# Mutating a minibinder against a bacterial YCII-related domain-containing protein

Target sequence: MKKFLVLYQSTVPASEQMRHATPEQAKAGMDAWMSWAGRVGSGIVDMGSPVAAAAKLTGQDQIGAGNSQVGGYSILQAESKDALMGLLKNHPHFMAPGASIEVFEFLPMPGM

Starting binder, 91 residues: MRERAEKFLEALEELVEEYKPVASKLSAEELREEFLEKLKKLFVEYEIPPGLAGLWFLSLEFKIKREENPEKIIEIIEEAKEQMKRMIKAR

Modelled complex:
């Protein structure tokens, strides 16, 4: 099993998304998230959390506002990247405006 | 002013207060099943979009499904409520 950091990105912050929902979107989305979690099952290492960009440090004295589009994360496990792509197929996050999912594999510490 | 999300938050706060005094009288399974079922109905009632609120819900569900202490389940629920409050009030 390999572990992956999964980042949920959107061009619109969560608070703005909550202001623009349609009734159709609200009804469909909870079921889609729950169905997805059921399909992944034991592949969920950490369901994760919503996050908001808070700060960006670019030097010892350079602290700015964060400008990342990351609004949440999960940690998943799968046999391979291809298997992970299968788990992310039709992911409910894609209902969000400008949605993307970026994936990073955790690099194992070699014991050899 | 977006009153739908604020009304959802008020209903969530009321739901949490409903379960706090009875948590020790329920099994962990009863507590999580009843709370999550009612919470899902609030999403529908107030037409809350699934986006990151869906992740919020699943994160809560994931944490409390692994907890066997009803008092700890309430603590997790209260933390999730504060997180939702921040999500709604963030600009």
């Amino acid at each position: 099993m390999k572990k992956f950091l999964v980042l949920y990105q959107s061009t619109v912050p969560a608070s703005e998304q909550m202001r623009h929902a349609t009734p159709e979107q609200a009804k469909a989305g909870m079921d889609a998230w729950m169905s997805w979690a059921g399909r992944v099952g034991s592949g969920i290492v950490d369901m994760g959390s919503p996050v908001a960009a808070a700060a960006k440090l670019t030097g010892q004295d350079q602290i700015g506002a964060g400008n990342s589009q990351v609004g949440g994360y999960s940690i998943l496990q799968a046999e391979s990247k291809d298997a992970l792509m299968g788990l992310l197929k039709n992911h409910p996050h894609f209902m969000a405006p400008g949605a993307s999912i970026e994936v990073f594999e955790f690099l194992p510490m070699p014991g050899m | 002013m977006r009153e739908r999300a604020e009304k959802f938050l008020e209903a969530l706060e009321e739901l949490v207060e409903e379960y706090k005094p009875v948590a020790s009288k329920l099994s962990a399974e009863e507590l999580r099943e009843e709370f999550l079922e009612k919470l899902k109905k609030l999403f529908v009632e107030y037409e809350i979009p699934p986006g990151l609120a869906g992740l919020w819900f699943l994160s809560l569900e994931f944490k409390i499904k692994r907890e066997e202490n009803p008092e700890k389940i309430i603590e997790i629920i209260e933390e999730a409520k504060e997180q939702m409050k921040r999500m709604i009030k963030a600009r």

The site spans target helices bearing Ala14, Met30, Trp33 and Met34, strands bearing Tyr8 and Gly71, and loops around Met18 and Met47. All structures and outcomes here are computational predictions, and none comes from an assay. Each round mutates the running best binder, and the contact partners named are always target residues.

## Round 1: P49V/P50N

Binder loop residue Pro49 touches target Met18 and Ala21, and its neighbor Pro50 touches Gly29. Predicted affinity shows little departure from the running best, which stays. Val49 meets Ala21 and Ala26, while Asn50 hydrogen-bonds to the Ala14 backbone, perhaps an even trade.

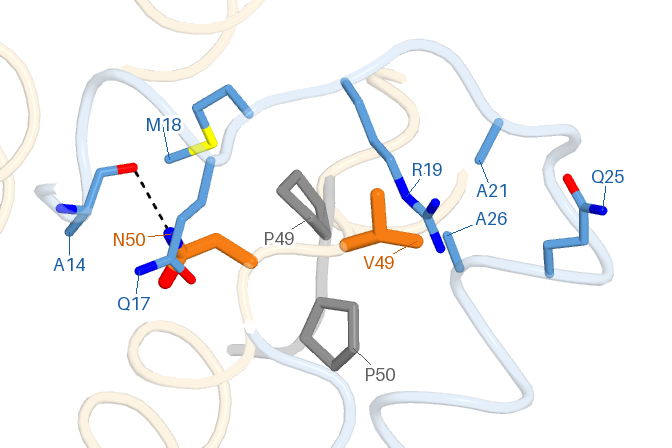
P49V/P50N near target Ala14, Met18 and Ala21, with old side chains gray, new ones orange and target residues blue. Each close-up shows one of several predicted models, with close polar atoms joined by dashes; a bond that most other predictions lack is treated as absent in the text.

## Round 2: E47G/F57W

Binder Glu47, in the loop, rests on target Pro23, and Phe57, in helix 3, on Met30. The variant's computed affinity seems about the same, and it is set aside. Gly47 only grazes the target, while Trp57 keeps Met30, suggesting that either aromatic ring serves.

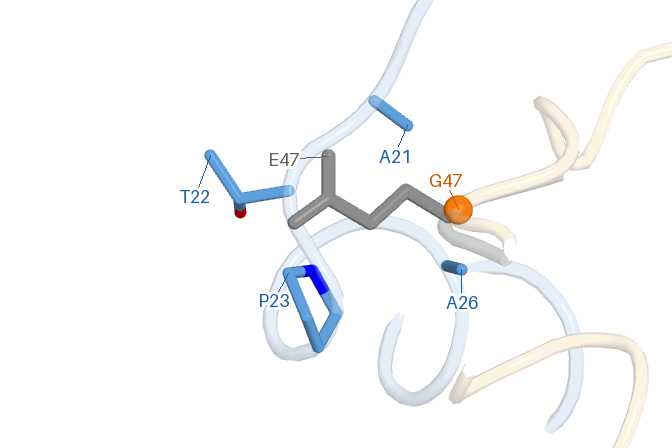
E47G beside target Ala21, Thr22 and Pro23.

## Round 3: R4N/E47K/L52I/I88V

Binder Arg4 grazes target Ala21, Glu47 touches Pro23, Leu52 in helix 3 meets Ala14 and Gly71, and Ile88 in helix 4 meets Met18. For predicted binding, the set is beneficial and becomes the running best. Ile52 adds Pro50 and a backbone hydrogen bond to Gln17, Lys47 adds Thr22, Val88 keeps Met18, and Asn4 has no steady partner. Broader packing may help, though no mutation is isolated.

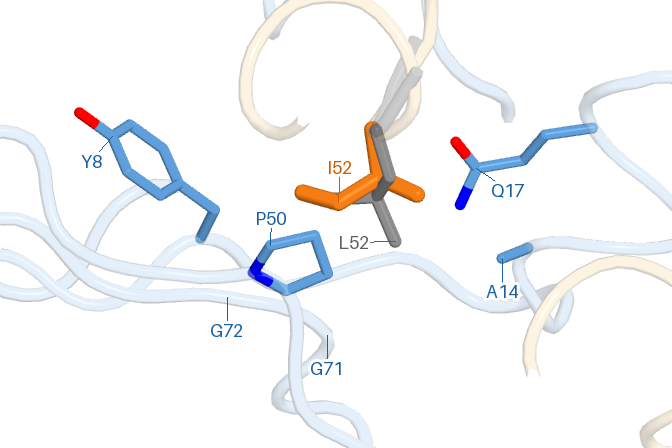
L52I among target Ala14, Gln17, Pro50 and Gly71.

## Round 4: R2A/I48F/I52K/V88A

Binder Arg2 brushes target Arg19, Ile48 and Val88 touch Met18, and Ile52 lies against Ala14, Pro50 and Gly71. Predicted affinity declines, and the set is dropped. Phe48 keeps Met18, but Ala2 and Ala88 lack steady contacts and Lys52 retains only Ala14. A charge probably suits that nonpolar patch poorly.

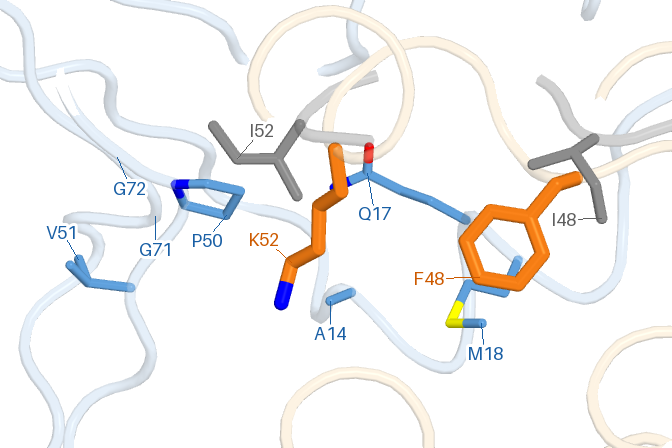
I52K/I48F near target Ala14, Met18 and Gly71.

## Round 5: L55M/V88I

Binder Leu55, in helix 3, nestles among target Tyr8, Trp33, Met47, Ser49, Pro50 and Gly72; Val88 touches Met18. Modelled affinity appears far lower, so neither mutation is kept. Met55 loses Met47, while Ile88 restores the starting residue and keeps Met18. The pocket may prefer leucine's branched shape.

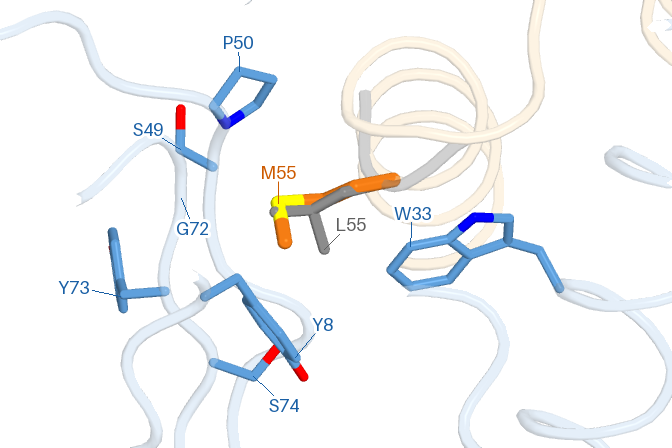
L55M among target Tyr8, Trp33 and Pro50.

## Round 6: I48D/Q83L

Binder Ile48, in the loop, contacts target Met18; Gln83, in helix 4, hydrogen-bonds to Ser49 and touches Pro50. The pair is strongly detrimental to predicted binding and is discarded. The complex cannot be modelled confidently, leaving the new contacts unknown. Placing charge beside methionine and removing a hydrogen-bonding amide are both plausible costs.

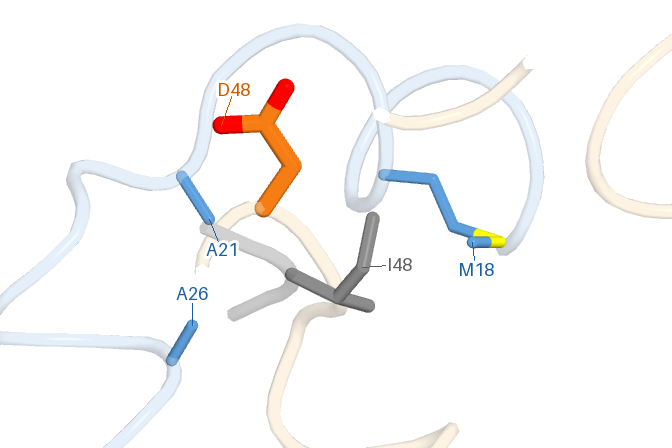
I48D near target Met18, Ala21 and Ala26.

## Round 7: P49S/L55A

Binder Pro49 touches target Met18 and Ala21, and Leu55 fills the pocket by Tyr8 and Trp33. Predicted affinity falls steeply, and the running best stands. Ser49 gains hydrogen bonds to the Gln17 and Arg19 backbones, but Ala55 reaches only Trp33. The emptied pocket likely outweighs the new bonds.

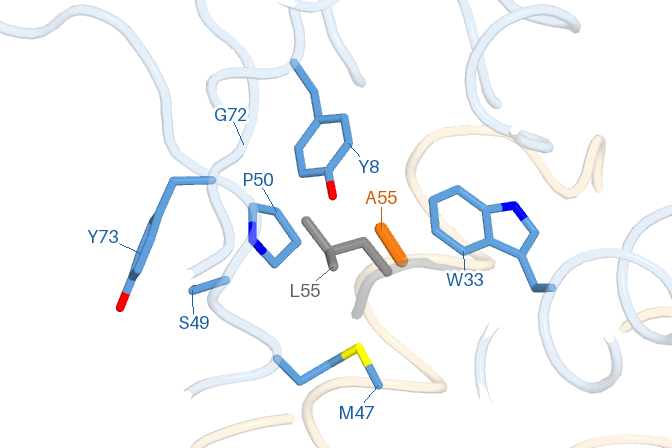
L55A facing target Tyr8, Trp33 and Met47.

## Round 8: E13M/K40Y

Binder Glu13, in helix 1, has no steady partner, and Lys40, in helix 2, leans on target Met34. Computed affinity appears higher, and both mutations carry forward. Tyr40 spans Met30 and Met34 and hydrogen-bonds to Asp31, plausibly supplying the gain, since Met13 stays off the interface.

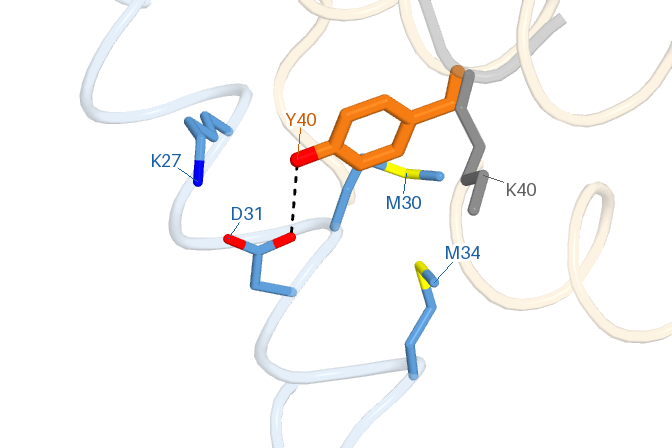
K40Y beside target Met30, Asp31 and Met34.

## Round 9: P49A/L58M

Binder Pro49 now touches target Met18, His20 and Ala21; Leu58, in helix 3, meets Trp33, Met34, Ala37 and Met47. The pair is strongly beneficial to predicted binding and becomes the running best. Ala49, with the backbone NH that proline lacks, bonds to the Arg19 backbone, and binder Asn4 gains a hydrogen bond to His20. Flexible Met58 keeps the same partners and may fit them better. The two mutations' shares are unresolved.

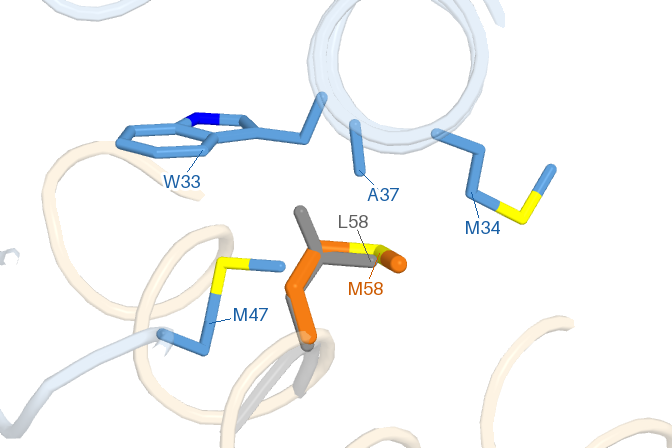
L58M against target Trp33, Met34, Ala37 and Met47.

## Round 10: K47Y/V88N

Binder Lys47 touches target His20 and Pro23 and bonds backbone-to-backbone with Ala21; Val88 touches Met18. Predicted affinity hardly departs from the running best, which stays. Asn88 only skims Ser15 and Met18, while Tyr47 preserves lysine's contacts, so positive charge seems dispensable there.

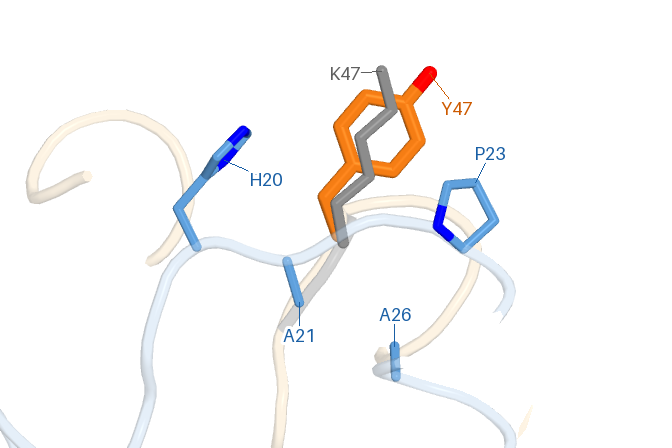
K47Y beside target His20, Ala21 and Pro23.

## Round 11: N4T/G51A/I52V/R91I

Binder Asn4 hydrogen-bonds to target His20, and the Gly51 backbone to Trp33. Ile52 contacts Tyr8, Ala14, Gln17 and Gly71, and Arg91 brushes Ser15. Modelled affinity seems lower, and the set is dropped. Ala51 adds packing and Ile91 has no steady partner. Thr4 loses the His20 bond and the shorter Val52 loses Tyr8 and Gly71, either of which could explain the decline.

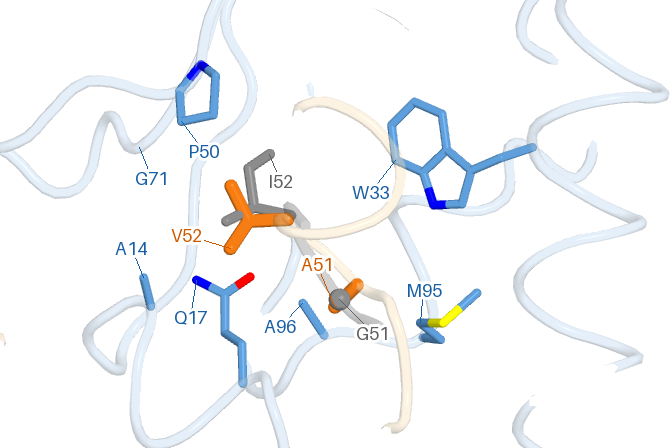
I52V/G51A near target Ala14, Gln17 and Trp33.

## Round 12: Y40E/F43L/K47E/I52G

Binder Tyr40 covers target Met30, Asp31 and Met34, Phe43 touches Met30, Lys47 meets His20 through its side chain along with Pro23, and Ile52 reaches Tyr8 and Gly71. The set is severely detrimental to predicted binding and is discarded. Leu43 keeps Met30, but Glu47 loses His20, Gly52 scarcely makes contact, and Glu40 sits near the like-charged Asp31. Repulsion and lost packing probably combine.

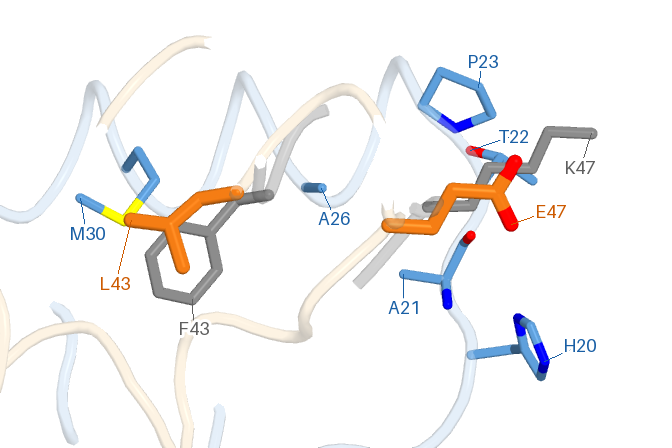
K47E/F43L near target His20, Pro23 and Met30.

## Round 13: Y40R/A90V

Binder Tyr40 hydrogen-bonds to target Asp31 and lies across Met30 and Met34; Ala90 grazes Ser15. Predicted affinity is essentially unchanged, so the running best stays. Val90 still grazes Ser15. Arg40 keeps both methionines without the hydrogen bond, suggesting that covering them matters more.

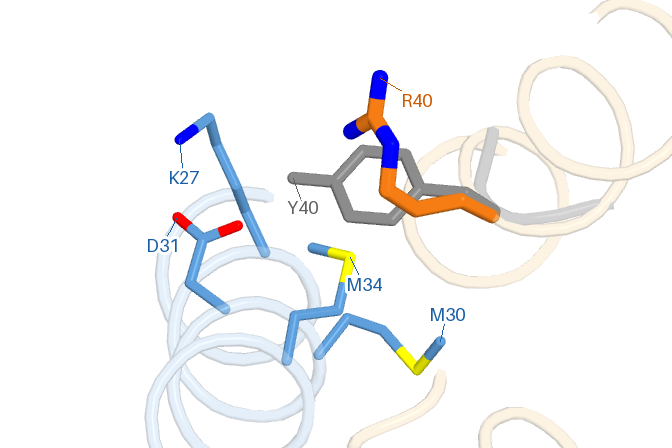
Y40R beside target Met30, Asp31 and Met34.

## Round 14: I48M/Q83N

Binder Ile48 touches target Met18, and Gln83 engages Ser49 and Pro50. Computed affinity appears lower, and the pair is dropped. Met48 keeps Met18, whereas Asn83 has no steady contact, probably because its amide falls short.

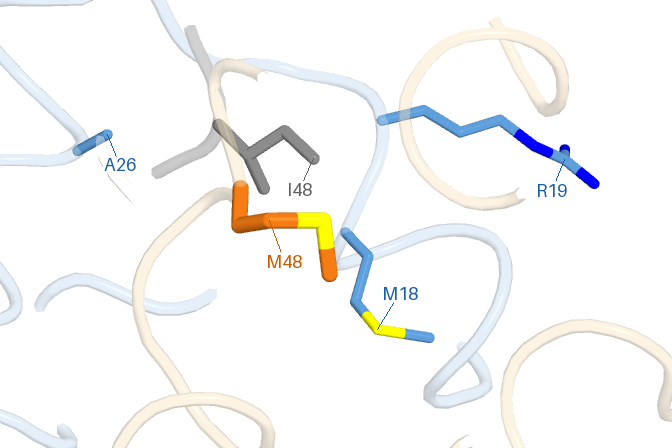
I48M near target Met18, Arg19 and Ala26.

## Round 15: G54A/S59W

In helix 3, binder Gly54 skims target Trp33 and Ser59 hydrogen-bonds to the Gly48 backbone. The pair is strongly detrimental to predicted binding and is not kept. Ala54 contacts Trp33, and Trp59 rests on Gly48 without the bond. Added bulk may crowd this closely fitted helix.

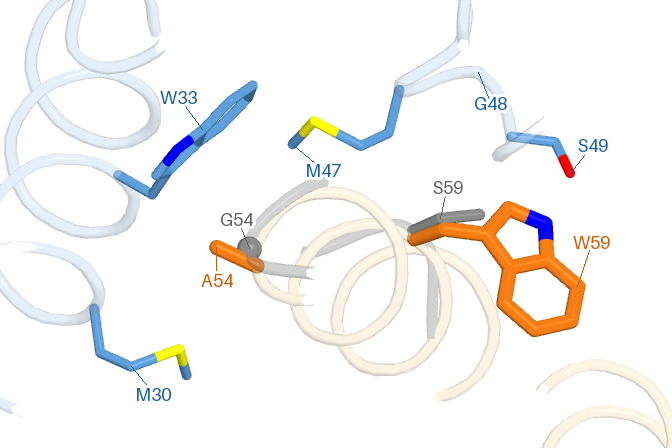
S59W/G54A near target Trp33 and Gly48.

## Round 16: R2Q/I52H/G54V/W56F

Binder Arg2 brushes the target around Ser15, Ile52 meets Tyr8, Ala14, Gln17 and Gly71, Gly54 skims Trp33, and Trp56 touches Pro50. Predicted affinity declines sharply, and the set is discarded. Gln2 has no steady partner and Phe56 keeps Pro50. His52 bonds to the Gly71 backbone but loses Tyr8 and Gln17, while Val54 meets Met30 and Trp33, again suggesting crowding.

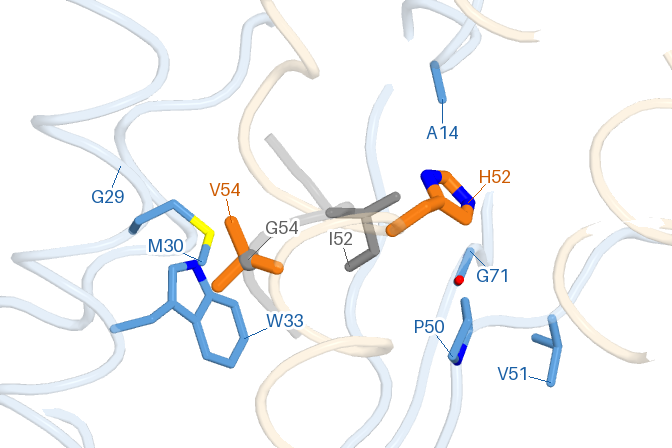
I52H/G54V near target Met30, Trp33 and Gly71.

## Round 17: A49M/M84L

Binder Ala49 bonds backbone-to-backbone with target Arg19, and Met84, in helix 4, touches Met18. Modelled affinity seems about the same, and the running best stays. Met49 keeps the bond and adds Gln25 and Met95, while Leu84 keeps Met18. Both positions appear tolerant.

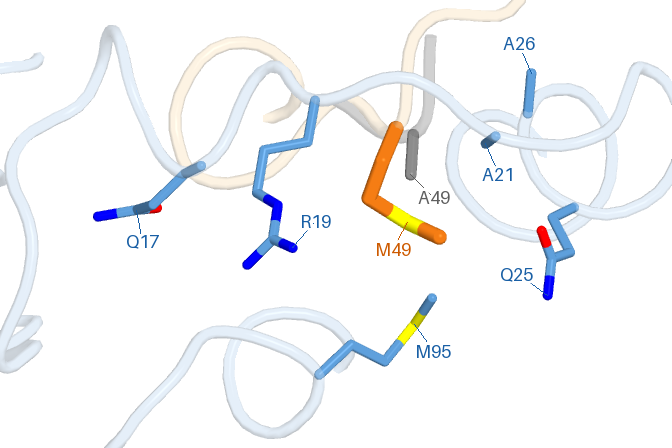
A49M near target Arg19, Gln25 and Met95.

## The final design

The overall best comes from round 9 and carries R4N/E13M/K40Y/E47K/P49A/L52I/L58M/I88V. Its interface is modelled confidently, and its predicted binding is far better than the starting binder's.

Final binder: MRENAEKFLEALMELVEEYKPVASKLSAEELREEFLEKLYKLFVEYKIAPGIAGLWFMSLEFKIKREENPEKIIEIIEEAKEQMKRMVKAR

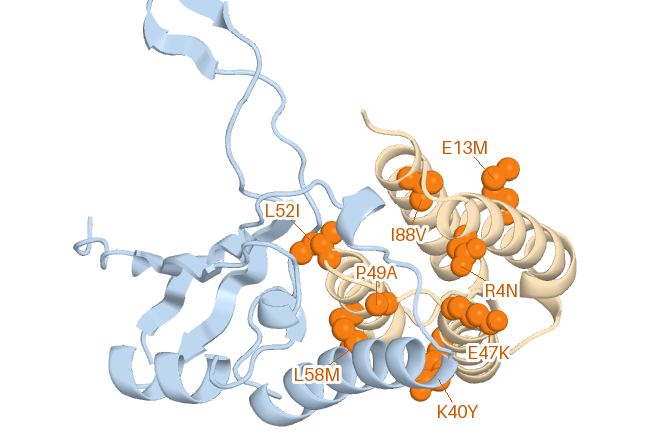
The final complex, with the target pale blue, the binder pale orange and side chains that differ from the start as orange spheres.

## What this target wants

Because mutations always come in groups, single-position preferences are inferences. The predictions favor a nonpolar face on binder helix 3: leucine at 55 in the pocket by target Tyr8 and Trp33, isoleucine at 52 against Ala14 and Gly71, and methionine at 58 against Met34 and Met47. They also favor keeping binder Gly54 and Ser59 small.

Around this core, they favor binder tyrosine or arginine at 40 across target Met30 and Met34, isoleucine at 48 on Met18, and alanine or methionine at 49, whose backbone can bond to Arg19. Binder Gln83 reaching target Ser49 and Asn4 reaching His20 add polar contacts, while binder positions 47 and 88 accept some variety.

The predictions disfavor replacing binder Leu55, shrinking Ile52 or making it polar, enlarging positions 54 and 59, losing Gln83, and placing acidic side chains beside target Asp31 or Met18.